# A nanobody against the ribonuclease VapC

A helical glutamate, flanked by a valine and a leucine, set a negative charge into the largely nonpolar site that a nanobody covered on the bacterial ribonuclease VapC.

The target: MTRYLLDSNELINFARGREPFAIRIRDLLESGEEVGVSPVCVAEFLSNLPPERRSRWVELLLGLTVWPLSFEDGVQAGIYRYEAARSGRPLSTPDTLIAATAHRVNAIVVTENLKDFPMPGVRVMSLAEG

The starting nanobody: QVQLQESGGGLVQAGGSLRLSCAASGRISNRYVFGWFRQAPGTEREFVAAIKWSGDLSYYADSVKGRFTISIDKAKNTVYLQMNSLKPEDTAVYYCAALDIVWGSGPYDYWGQGTQVTVSS

Every structure here was computed, and every effect reflects a predicted interface rather than a measurement. Numbering is sequential along each chain, not by antibody convention.

The glutamate was the target's Glu59. Its helix also offered Ser55, Val58, Leu60, Leu62 and Gly63, while other helices supplied Phe14, Ala15, Arg26, Leu29 and Glu30. Each step made replacements in the incumbent, the best binder so far.

## L57Y, L99R, V102P and Y108L

Carrying L57Y, L99R, V102P and Y108L, the modelled complex appeared far less stable than the starting one. In CDR2, Leu57 had rested on the target's Leu62 and Val66. In CDR3, Val102 had touched Arg26, Leu29 and Glu30, and Tyr108 had hydrogen-bonded to Glu59, which leucine cannot do. No reliable pose emerged to show which change mattered.

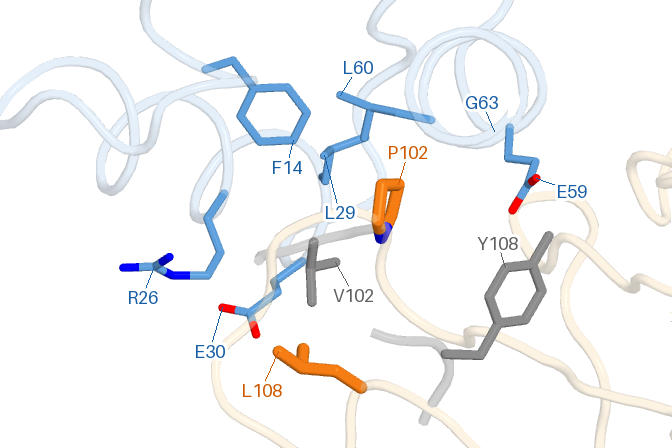
V102P and Y108L overlaid on the earlier pose near the target's Leu29 and Glu59, with old side chains gray, new ones orange and target residues blue. The close-ups each come from a single predicted structure, whose polar contacts are dashed; a bond that most other predictions lack is treated as absent in the text.

## I101Y and S105W

Given I101Y and S105W, the model expected greatly diminished binding. The binder's Ile101 had nestled among the target's Phe14, Leu60, Gly63 and Leu64, and Ser105 had bonded to the Ala15 backbone. The variant's placement was uncertain, perhaps because aromatic rings crowded these CDR3 positions.

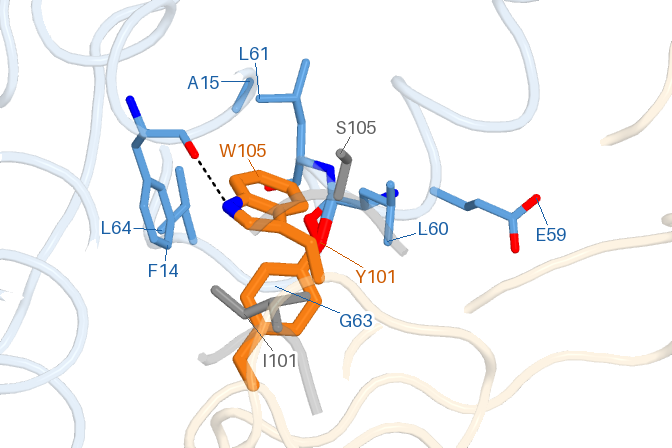
S105W and I101Y near the target's Phe14, Ala15 and Leu60.

## R31N, V102S, S105G and D109Y

When it came to R31N, V102S, S105G and D109Y, predicted binding got better, and this became the incumbent. In CDR1, Asn31 hydrogen-bonded to the target's Leu29 backbone, where arginine had only grazed the surface. Ser102 kept just Leu29 of valine's partners. Gly105, lacking a side chain, bonded backbone to backbone with Phe14 and Ala15.

Tyr109 replaced an unengaged aspartate, lay against the target's Arg56 and Glu59, and took over the hydrogen bond to Glu59 from the binder's Tyr108. A hydroxyl donor suits a carboxylate, though the gain could not be assigned to one replacement.

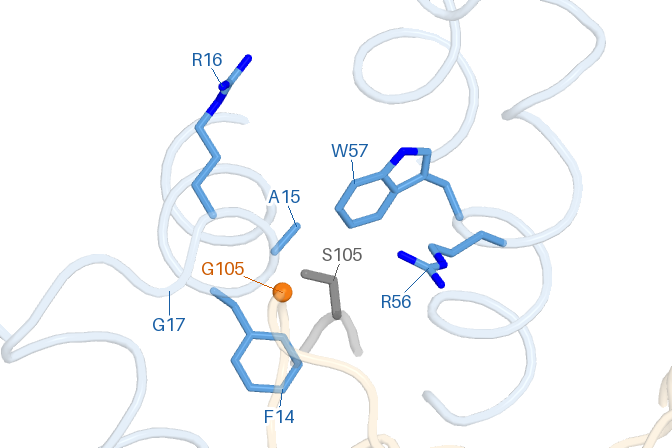
S105G beside the target's Phe14, Ala15 and Trp57.

## N30D and G105L

For the N30D and G105L variant, predicted affinity declined steeply, with no dependable pose. Asn30 in CDR1 had only brushed the target's Gly63. Leucine may have obstructed the close backbone approach of Gly105, although the added charge could also have contributed.

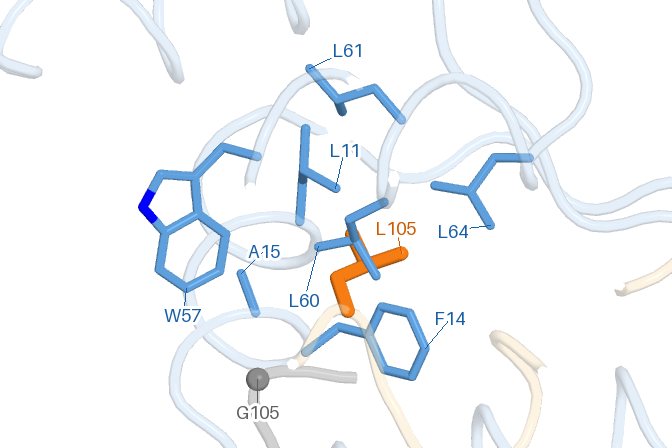
G105L overlaid on the earlier pose near the target's Phe14, Ala15 and Trp57.

## Y59W, S102F, P107R and Y109H

Carrying Y59W, S102F, P107R and Y109H, the modelled complex appeared much less stable than the incumbent and had no settled geometry. The binder's Tyr59 had touched Val58, Ser102 had touched Leu29, and Tyr109 had bonded to Glu59. Pro107 had lain against the target's Arg56, so an arginine there risked repulsion.

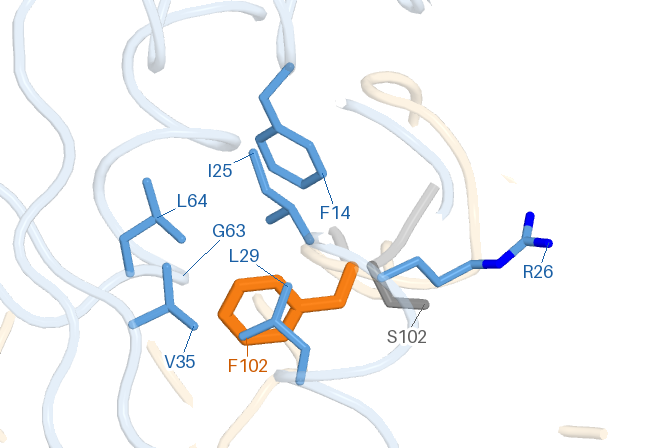
S102F overlaid on the earlier pose near the target's Arg26 and Leu29.

## N30G, K52R, S102W and G104I

Given N30G, K52R, S102W and G104I, the model expected sharply diminished binding and could not place the nanobody reliably. Lys52 in CDR2 had lain on the target's Leu62 and bonded to the Leu64 backbone. Arginine might not have reproduced that geometry, and tryptophan and isoleucine added considerable bulk to CDR3.

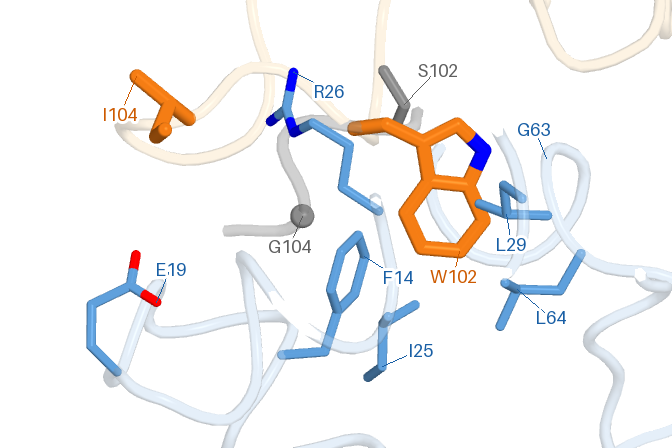
S102W and G104I near the target's Phe14, Arg26 and Leu29.

## Y59F, G104D and G105P

With Y59F, G104D and G105P, predicted binding got worse. The binder's Phe59 preserved the contact with Val58. Asp104 formed a salt bridge with the target's Arg26, and the Pro105 backbone bonded to it too. However, Trp103 left Arg26, and the bonds to Phe14 and Ala15 vanished, plausibly because proline has no amide hydrogen and restricts the loop.

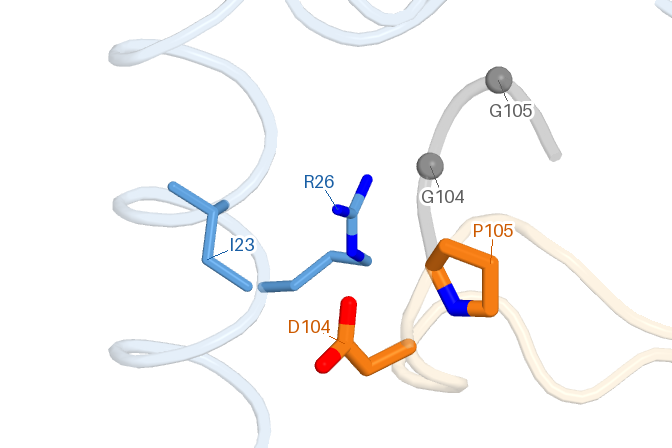
G104D and G105P near the target's Ile23 and Arg26, with the old binder overlaid on the new pose.

## N31D, L57E, I101K and G105S

For the N31D, L57E, I101K and G105S variant, computed affinity fell greatly, and the pose was unresolved. Charges replaced the binder's Leu57 and Ile101, which had covered nonpolar surface at Leu62, Val66 and Leu60. Burying them would probably have been costly, and Asp31 risked repelling the target's Glu30.

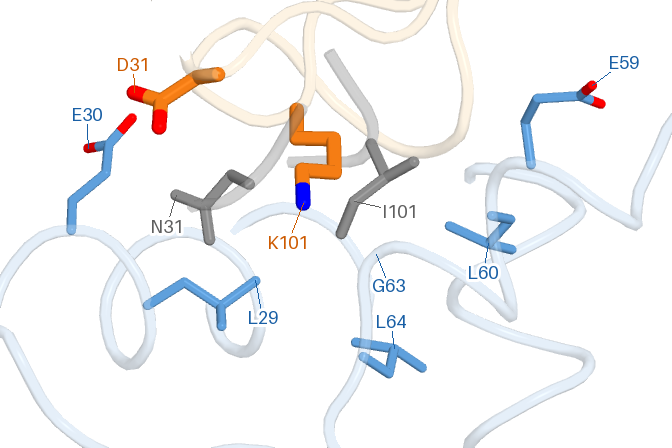
I101K and N31D near the target's Leu29, Glu30 and Leu60.

## N31H, L99I and W103Y

Carrying N31H, L99I and W103Y, the modelled complex appeared more stable and became the incumbent. His31 stayed on the target's Leu29 without asparagine's hydrogen bond. In CDR3, Ile99 still lay against Glu59, Tyr103 kept a ring against Arg26, and Ile101 regained contact with Leu64. Such similar contacts did not clearly explain the gain.

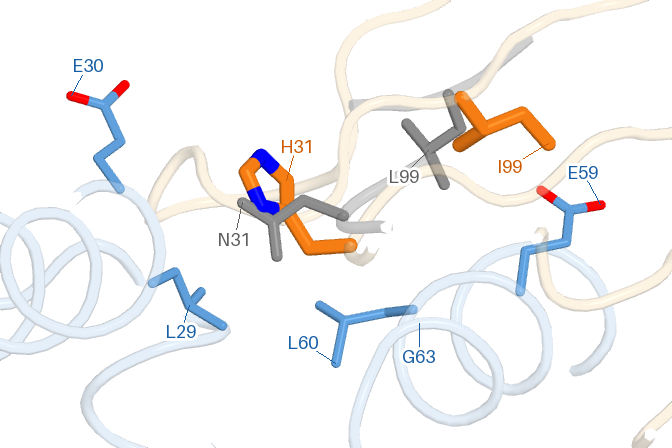
N31H and L99I near the target's Leu29 and Glu59.

## Y103S, G105K and Y109L

Given Y103S, G105K and Y109L, the model expected much diminished binding. Ser103 scarcely reached the target's Arg26, Lys105 lost glycine's backbone bonds, and Leu109 could not hydrogen-bond to Glu59. The binder's Tyr108 resumed that bond, apparently without making up for the losses.

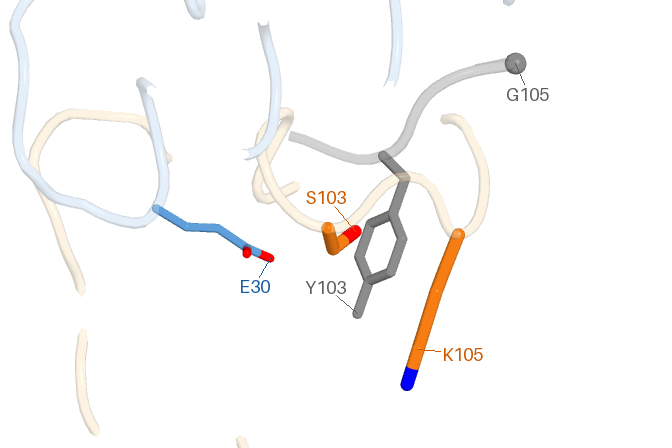
G105K and Y103S with the target's Glu30, the old binder overlaid on the new pose.

## W53R and Y108I

When it came to W53R and Y108I, predicted binding got better, and both were carried forward. Neither position, in CDR2 and CDR3 respectively, held a steady contact before or after. The binder's Tyr59 regained the target's Ser55, while Leu57 left Leu62 and framework Phe37 left Glu59. These shifts offered no clear explanation.

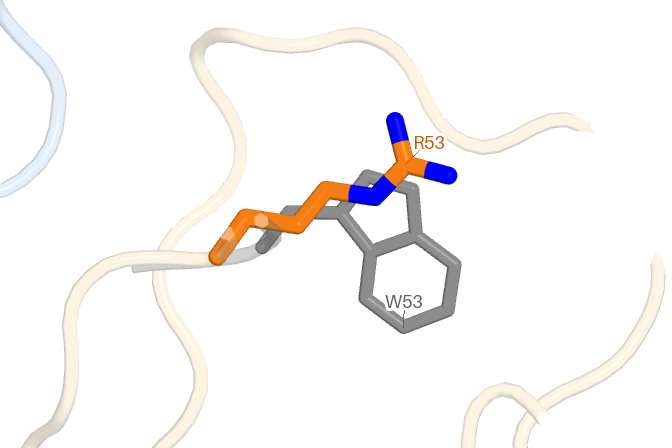
W53R, with no target residue close enough to be drawn.

## S102N and G104N

For the S102N and G104N variant, predicted affinity declined markedly. Both asparagines touched the target's Arg26, and Asn102 bonded to its backbone. Yet the binder's Tyr103 lost Arg26 and Gly105 lost its bond to Ala15. As with Asp104, the new contacts seemed to displace more useful ones.

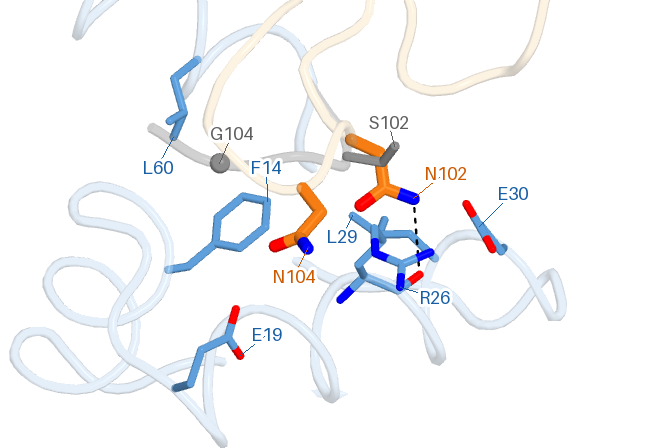
S102N and G104N near the target's Phe14, Arg26 and Leu29.

## I101K and P107E

Carrying I101K and P107E, the modelled complex appeared far less stable than the incumbent, with no trustworthy pose. Pro107 had by then no steady contact, though it may have shaped CDR3. Lysine at 101 again substituted a charge for the hydrocarbon covering the target's Leu60 and Gly63, a likely liability.

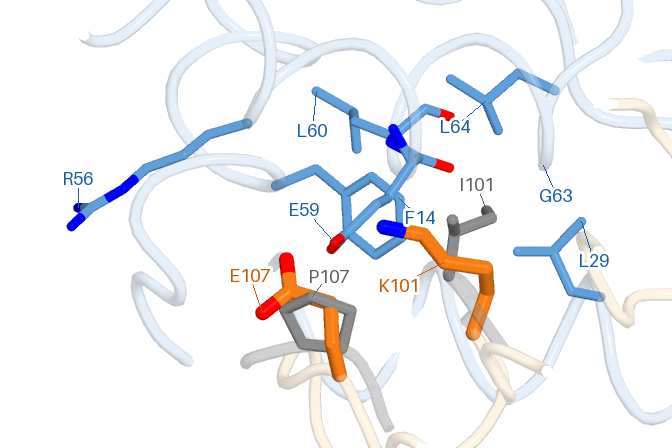
I101K and P107E near the target's Arg56, Glu59 and Leu60.

## K52L, I99K, G105Y and G106W

Given K52L, I99K, G105Y and G106W, the model expected severely diminished binding and found no convincing arrangement. Leucine lacked the amine with which Lys52 could bond to the target's Leu62 and Leu64 backbone. Lys99 offered Glu59 an opposite charge, but any benefit was hidden in a variant that also exchanged flexible glycines for large rings.

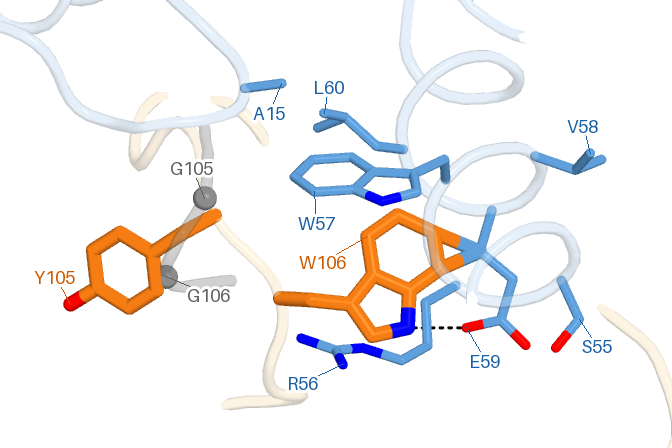
G105Y and G106W near the target's Ala15, Arg56 and Trp57.

## L57N, I101T and G105A

With L57N, I101T and G105A, predicted binding got much worse. Asn57 only skimmed the target's Val66, while Thr101 kept Leu60 and Gly63 with a smaller, more polar side chain. Ala105 touched Arg16 and retained the bond to Ala15, but lost that to Phe14. The binder's Asp100 also came near the like-charged Glu30, a possible further cost.

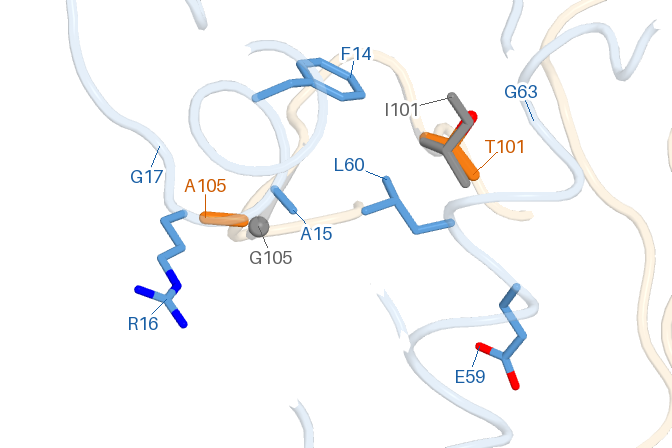
I101T and G105A near the target's Phe14, Ala15 and Leu60.

## What the target favored

The best design came from the W53R and Y108I step and also carried R31H, L99I, V102S, W103Y, S105G and D109Y. It was predicted to bind far better than the starting nanobody, with a confidently modelled interface.

Its sequence: QVQLQESGGGLVQAGGSLRLSCAASGRISNHYVFGWFRQAPGTEREFVAAIKRSGDLSYYADSVKGRFTISIDKAKNTVYLQMNSLKPEDTAVYYCAAIDISYGGGPIYYWGQGTQVTVSS

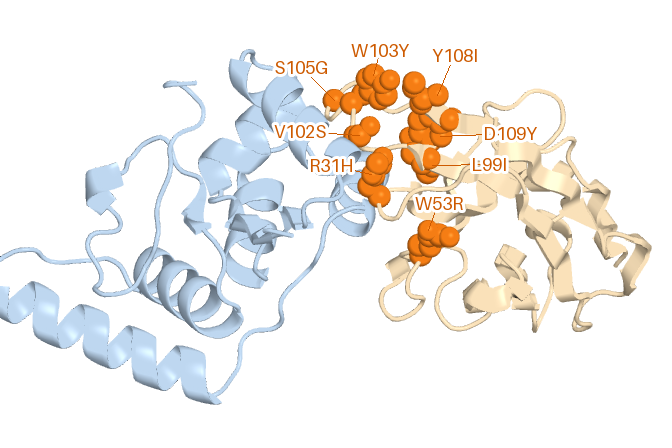
The final complex, with the target pale blue, the binder pale orange and side chains differing from the start as orange spheres.

Because replacements always came in groups, individual preferences remained inferences. The predictions favored nonpolar cover for the target's helix and following loop: Val33 on Leu62, Phe47 and Tyr59 around Ser55, Ile99 on Glu59, Ile101 on Leu60 and Gly63, and Leu57 on Val66. They favored hydrogen-bond donors too, with Tyr109 for Glu59 and Lys52 for the backbone of Leu62 and Leu64.

Across the site, they favored His31 and a small Ser102 against the target's Leu29, an aromatic ring at 103 against Arg26, and glycines at 104 and 105, the latter pairing with the Phe14 and Ala15 backbone. They disfavored designs with bulk at 102, 104 or 105, charged or polar groups at 57 or 101, or new bonds to Arg26 made at the expense of that backbone pairing.